Antibody Fv variants against mitomycin resistance protein McrB

The target is the bacterial mitomycin resistance protein McrB: MNPDKVQRSKLNTLTDLPNVGKAVAEDLGLLGITQPQDLAGQDAYEMYDRLCSLTATRHDPCMIDIFLSLVDFMQGNEPKPWWHFTEQRKAVLADKHSGFK

The starting Fv, numbered sequentially along each chain, is: VH: QVQLVQSGAEVKKPGASVKVSCKASGYTFTNYLMHWVRQAPGQGLEWMGYIKPISGKTSYHQNFKDRVTMTRDTSISTAYMELSRLRSDDTAVYYCARADPADGQATGFDIWGQGTTVTVSS VL: DIVMSQSPSSLSASVGDRVTITCKSSQSLQGEFTGKNALAWYQQKPGKSPKLLIYWASNRASGVPDRFSGSGSGTDFTLTISSLQPEDFATYYCQQNWNGITFGQGTKLEIK

Folding the sequences together gives this model.
Amino acid sequence: MNPDKVQRSKLNTLTDLPNVGKAVAEDLGLLGITQPQDLAGQDAYEMYDRLCSLTATRHDPCMIDIFLSLVDFMQGNEPKPWWHFTEQRKAVLADKHSGFK
Amino acid sequence: QVQLVQSGAEVKKPGASVKVSCKASGYTFTNYLMHWVRQAPGQGLEWMGYIKPISGKTSYHQNFKDRVTMTRDTSISTAYMELSRLRSDDTAVYYCARADPADGQATGFDIWGQGTTVTVSS
Amino acid sequence: DIVMSQSPSSLSASVGDRVTITCKSSQSLQGEFTGKNALAWYQQKPGKSPKLLIYWASNRASGVPDRFSGSGSGTDFTLTISSLQPEDFATYYCQQNWNGITFGQGTKLEIK
């Protein structure tokens, strides 16, 4: 759902979450996340690694940004577009790769 | 009881097509990826691809992309693999297999069909 | 494709022996964030479907006897059977799911 349309009082299905359409909801289902409450305590980077392993595919890094937006929203923060998390994700990935020239 | 039951053995001529079915029971069919793996006589295992049963989206190994079609019917919890333009080296046992994302976070194939023998001979 | 190389291609052993089978990948299978390795081991008996033994390189699947263990990380992995039983006669395969899916060529274990 477009983050601007998200209503915290009406979270019934995964597509009621910010940045979650049908395709993302399918991927969340593969991770065992079938309702919004299942996101509690999840780590966005661990979700990404699990999804890549389950699908045997290296997913687009913007999927991490979507997962970051979901974890952030479920912590009580306002719904945000996924691209608000891109700088954070790039900084984390750059740090993990700094030992490779 | 979780199981995958495949269609019976097939004998085909070169140039024909074969469609193997895989009926799932004992679990929610749309929640798990369905993979197809084949094994030629006396040979190892070869991954062909998977289907996402909820959407029908597929991912094929490059060696099969031009000849394989994977489909499903969610109303009867059944996956299908069709291989066209058969050659003698397509003679193999064809397996369906479920990838398990379970609470243990397993990513292996925990449930396999019994296999379907396809023989391609002139 | 990521190449999976198994060793040995076959071996013969007695009941009670400790058996080790190795698997090497052409690139690292280790998850960047979890540190888990995208590697599984399967047992296949003649005329039967493969059976999952080990996932994430070291986790035993449900119902798999304790004598089976997996170890290793990155590119080098090992399946160990600590005390060989008559029912362990089979072919063993490693499998990666880091990117695509590939299997090792198999190791045939014969019980004397």

All the structures and binding outcomes here come from prediction, and none has been measured.

The first candidate is L:N97S in CDR-L3 (H: and L: mark the antibody chains, and target residues have no prefix), and the modelled interaction gets stronger. Asparagine hydrogen bonds to both the backbone and side chain of S53, while serine keeps one bond and nestles against that residue. H:A106 also gains a backbone hydrogen bond to S53 and contact with R50 and L54, though CDR-L1 loses its backbone bonds to D49. The shorter side chain may let CDR-H3 settle onto this helix. L:N97S joins the working design.

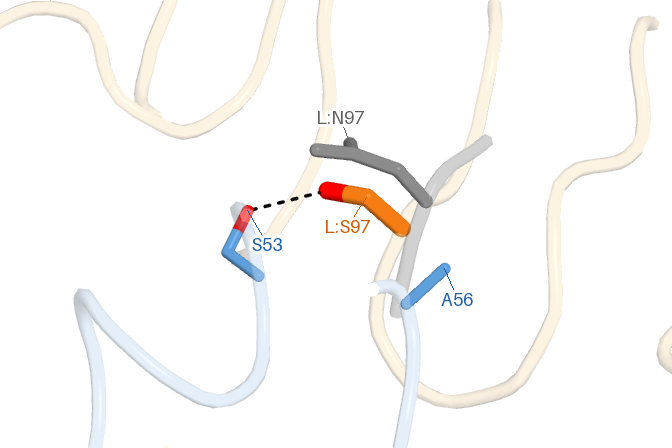
L:N97S beside S53 and A56, with the old side chain gray, the new one orange and target residues blue. The close-ups each come from a single predicted structure, whose polar contacts are dashed; the discussion ignores those that don't recur across predictions.

H:A106P, in CDR-H3, is a predicted loss. Proline still touches L54 but gives up alanine's contact with R50 and its backbone bond to S53. It has no amide hydrogen and restricts the loop's shape, either of which could cost that bond. Alanine stays.

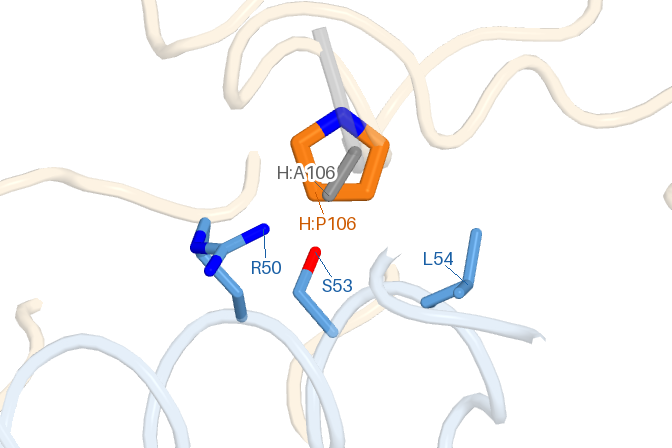
H:A106P with target residues R50, S53 and L54.

In the same loop, H:P101M comes out behind in the prediction. Methionine keeps proline's contacts with L30 and L54 and adds L31, but H:A106 loses its hold on S53 and L54. The longer side chain seems to reach more of the leucine patch at the expense of the loop's fit, and it is not kept.

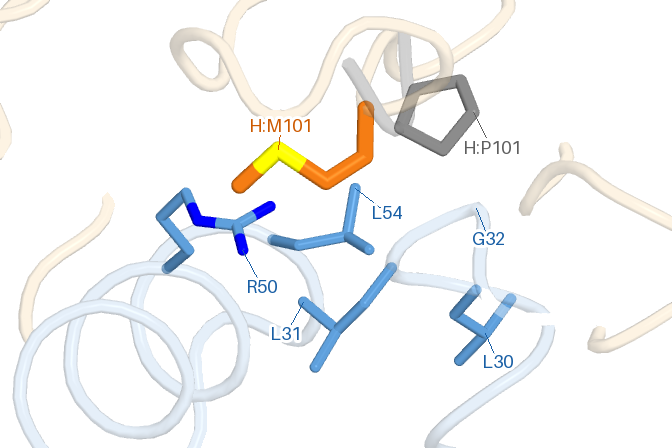
H:P101M near L30, L31, R50 and L54.

L:F33W, in CDR-L1, is predicted to be tolerated, with no real gain. Phenylalanine lies against Y45, I64, R89, V92 and L93, and its backbone bonds to K96. Tryptophan covers the same largely nonpolar patch and adds Y48, but lacks the K96 bond. There appears to be room for a larger ring without any reward for it, so phenylalanine remains.

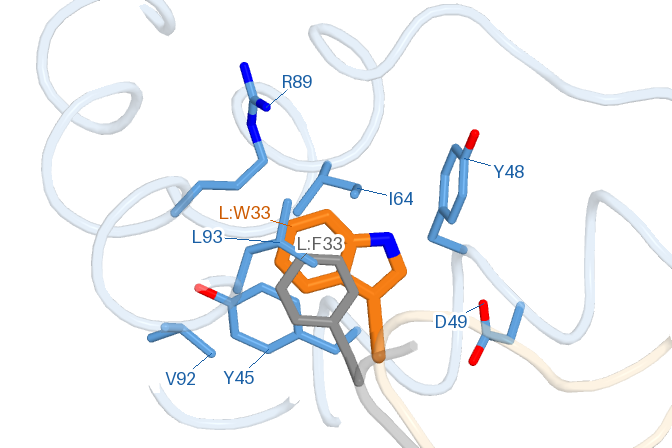
L:F33W among Y45, Y48, I64, R89, V92 and L93.

With L:N99S in CDR-L3, the prediction holds level. Both side chains rest against R58, which suggests that this contact has no need of the amide. The working design is unchanged.

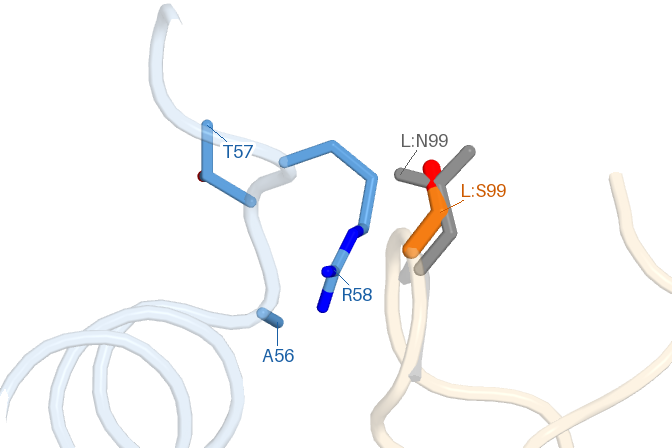
L:N99S alongside A56, T57 and R58.

H:D103K reverses a charge in CDR-H3 and comes out about even in the model. Aspartate has no consistent target partner, and lysine only grazes E46 and R50. The position is probably too peripheral for its charge to matter much, and aspartate stays.

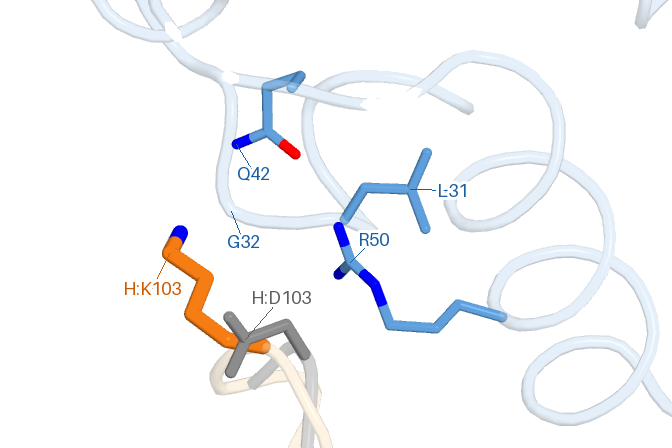
H:D103K with L31, G32, Q42 and R50.

Back in CDR-L1, L:F33Q is predicted to be damaging. Glutamine still reaches Y45, I64 and L93, keeps the K96 backbone bond and adds Y48 and D49. However, it loses R89 and V92, and neighboring L:E32 comes off L93. A polar amide is probably a poor substitute for a ring here, since burying it means stripping away bound water. The mutation is dropped.

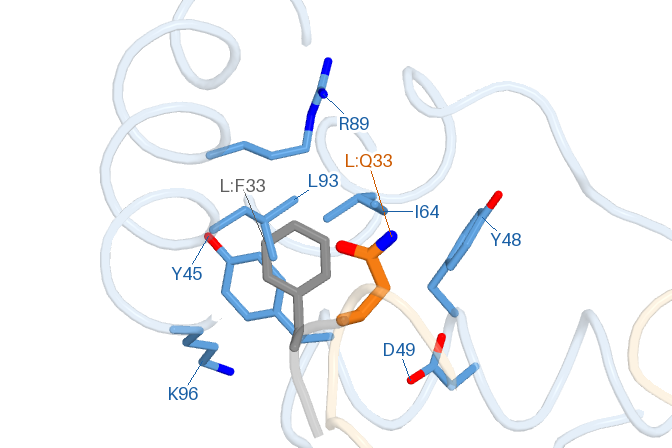
L:F33Q among Y45, D49, I64, R89, L93 and K96.

Pairing H:N31M in CDR-H1 with H:A106F in CDR-H3 makes the modelled interaction weaker. Methionine loses asparagine's faint contact with G29 and L30. Phenylalanine keeps the S53 backbone bond but leans on S53 in place of R50 and L54, while L:F33 loses I64 and R89. The ring may be too bulky for alanine's spot, although the two effects cannot be separated. Neither mutation is kept.

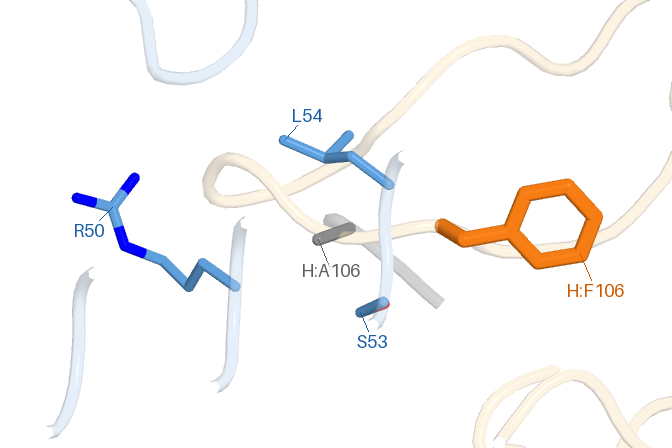
H:A106F beside R50, S53 and L54.

The candidate combining H:A106Y and L:S97E is less likely to bind, by the model. Both positions lose their hydrogen bonds to S53: tyrosine merely brushes L54, and glutamate sits loosely by C52, S53 and A56. A new salt bridge from L:E32 to R58 apparently does not compensate. Crowding around S53 is a plausible cause, with either mutation or both responsible, and the working design keeps alanine and serine.

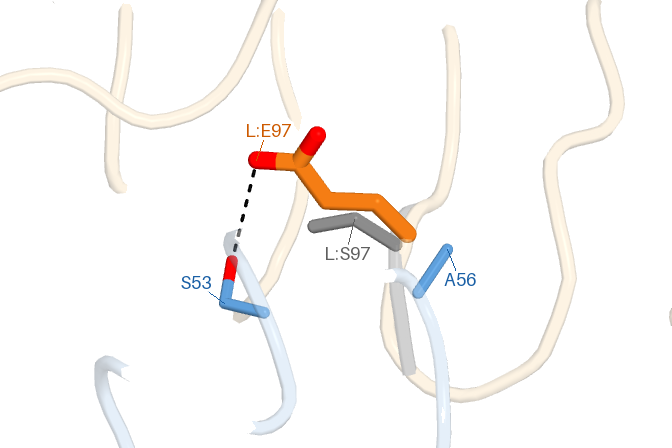
L:S97E next to S53 and A56.

L:F33I leaves the predicted binding about where it is. Isoleucine holds Y45, V92 and L93, lets go of I64 and R89, and touches K96 without the backbone bond. Taken with tryptophan and glutamine, this suggests that nonpolar character matters more here than aromaticity. Phenylalanine is retained.

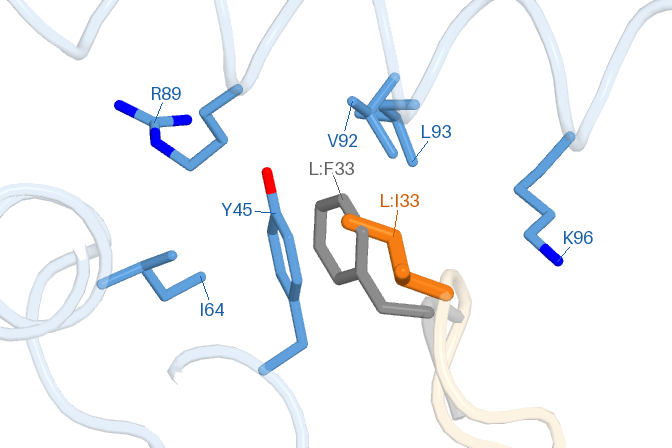
L:F33I with Y45, V92, L93 and K96.

H:N31G together with L:F33Y gives a predicted gain. Glycine skims G29 and L30 much as asparagine does. Tyrosine keeps the ring against Y45, I64, R89 and L93 and adds a hydrogen bond to R89, while the V92 contact and K96 bond go. A hydroxyl on an otherwise nonpolar ring is an appealing explanation, but glycine could also help by relaxing CDR-H1, and neither is tested alone. Both enter the working design.

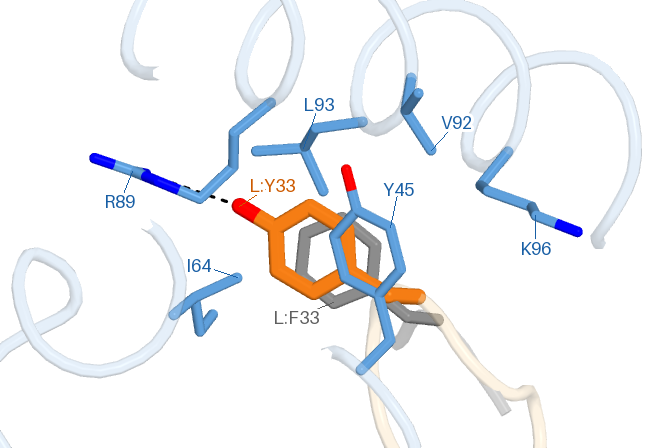
L:F33Y among Y45, I64, R89, V92 and L93.

The modelled interaction weakens with L:G35V in CDR-L1. Glycine's glancing contact with F100 disappears, and the loop's other contacts shift: L:E32 leaves L93 and pairs with R58, and L:G31 bonds to K96. The contacts alone do not explain the loss, though a branched residue may strain a turn that suits glycine. Glycine stays.

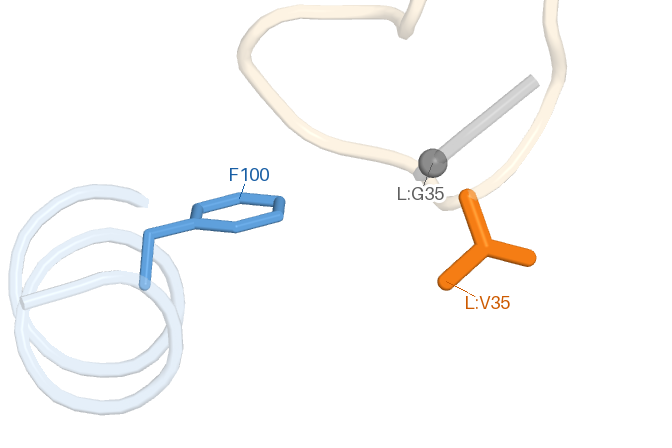
L:G35V and the target's F100.

H:P101G, in CDR-H3, comes out ahead in the prediction. In the working design, proline touches L30, L31 and L54 and makes a backbone hydrogen bond to R50. Glycine keeps only that bond, but CDR-H2 closes on E26, with new packing from H:K52 and backbone bonds from H:I54 and H:S55. Removing the rigid ring may allow the heavy chain to seat better as a whole. The mutation is carried forward.

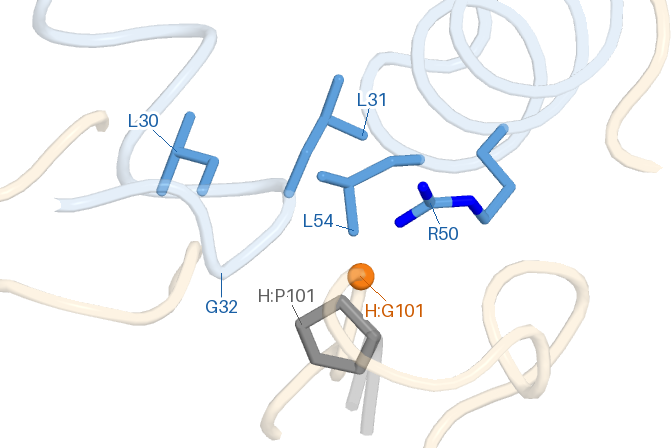
H:P101G near L30, L31, R50 and L54.

Combining H:G101R with L:S97I brings a large predicted loss. Arginine lies across L30, G32 and L54 and forfeits the R50 backbone bond. Isoleucine still touches S53, but its side chain cannot hydrogen bond. A bulky charge over leucines and a missing hydroxyl at S53 could each hurt, and their shares are unknown. Both are discarded.

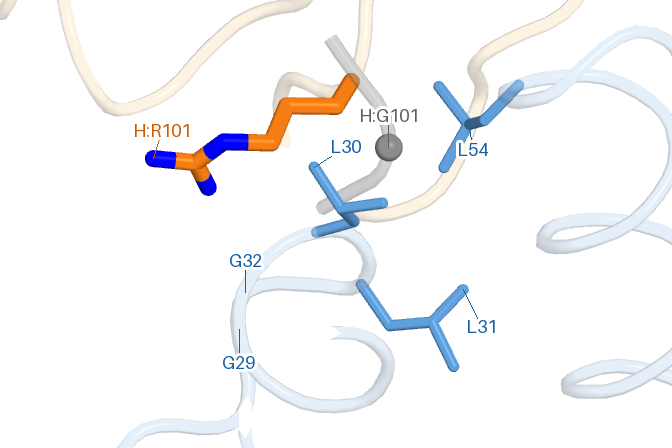
H:G101R with G29, L30, L31, G32 and L54.

L:Q30Y, in CDR-L1, is neutral by the model. Neither side chain engages the target consistently. Elsewhere, H:W47 meets A56 and L:E32 bonds to the target's histidine H97, while the recently added E26 contacts lapse. These shifts may cancel out, and glutamine remains.

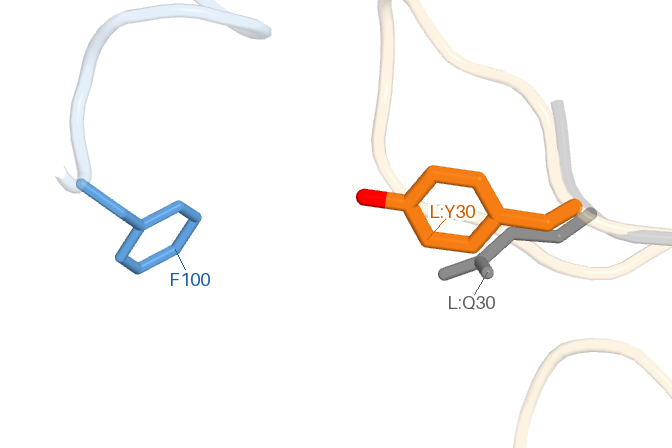
L:Q30Y shown with the target's F100.

The CDR-H2 pair H:K52R and H:S55R makes no appreciable difference to the prediction. H:R52 preserves lysine's salt bridge to D27. H:R55 replaces serine's hydrogen bonds to E26 with a salt bridge, but also brings its charge close to K22. That repulsion, along with the lost H:I54 backbone bond, may offset the new pairing. Neither is adopted.

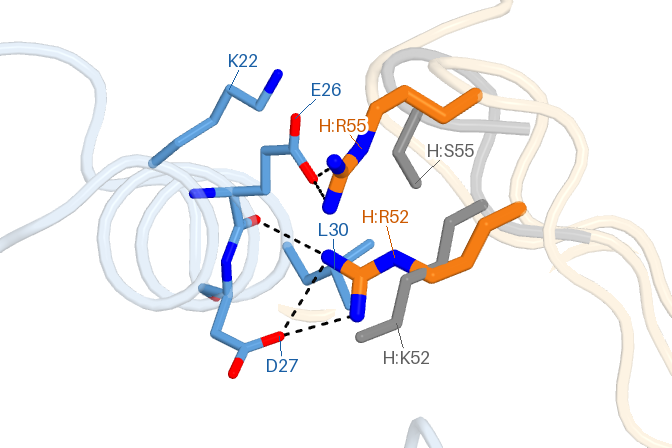
H:K52R and H:S55R near K22, E26, D27 and L30.

H:A102K, in CDR-H3, is predicted to be tolerated without benefit. Alanine lightly touches L30, L31, G32 and R50, whereas lysine rests on G32 and finds no acidic partner, which may be why its charge adds nothing. The working design stands.

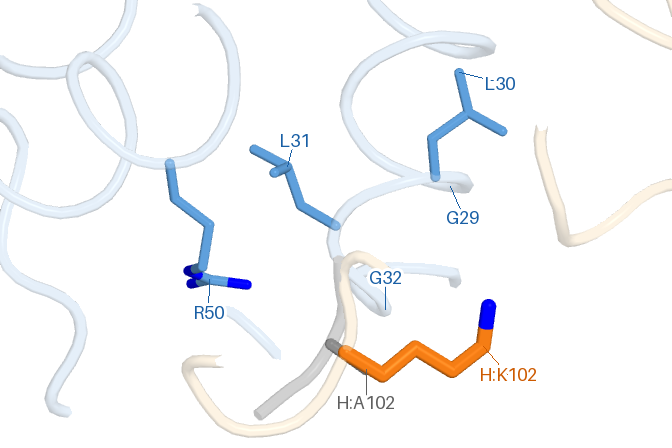
H:A102K beside L30, L31, G32 and R50.

The best design overall carries H:N31G, H:P101G, L:F33Y and L:N97S. It comes out far ahead of the start in the prediction, with a confidently modelled interface. Its sequence is: VH: QVQLVQSGAEVKKPGASVKVSCKASGYTFTGYLMHWVRQAPGQGLEWMGYIKPISGKTSYHQNFKDRVTMTRDTSISTAYMELSRLRSDDTAVYYCARADGADGQATGFDIWGQGTTVTVSS VL: DIVMSQSPSSLSASVGDRVTITCKSSQSLQGEYTGKNALAWYQQKPGKSPKLLIYWASNRASGVPDRFSGSGSGTDFTLTISSLQPEDFATYYCQQSWNGITFGQGTKLEIK

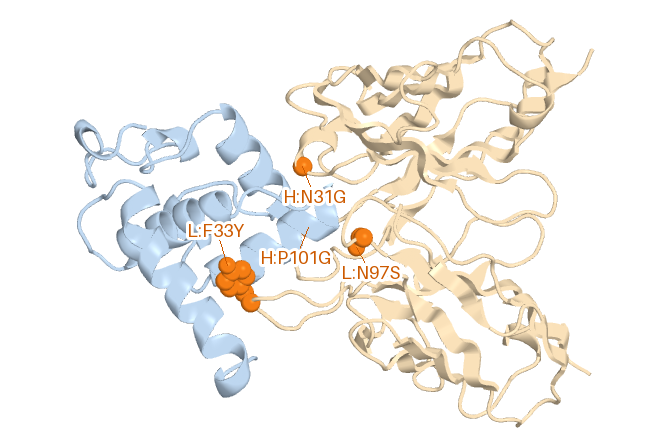
The final complex, with the target pale blue, the binder pale orange and side chains that differ from the start as orange spheres.

Against McrB, the predictions favor a close fit of small residues along the helix bearing R50, S53 and L54. That means serine at L:97 to hydrogen bond with S53, alanine at H:106 with its backbone bonded to the same residue, and glycine at H:101 with its backbone bonded to R50. The patch formed by Y45, I64, R89 and L93 favors a sizeable, mostly nonpolar side chain at L:33. Phenylalanine, tryptophan and isoleucine do about equally well, and the best design has tyrosine there alongside glycine at H:31.

Around these sites, the modelled interface uses a positive charge at H:52 for D27, hydrogen bonds from H:I54 and H:S55 to E26, and a salt bridge from L:K36 to E46. Other contacts come from positions that are never varied: H:L33 and H:Y50 at T55, L:T34 and L:W56 at D49, L:W98 at R58, and L:G100 and L:I101 at A56.

The predictions argue against glutamine at L:33, valine at L:35, proline at H:106 and methionine at H:101. Bulky residues at H:106 and L:97, and arginine at H:101, also look unfavorable, though that evidence comes from paired mutations. Extra positive charge at the edges brings no predicted gain, and a side chain that touches more of the target can still come out behind when its neighbors lose their hold.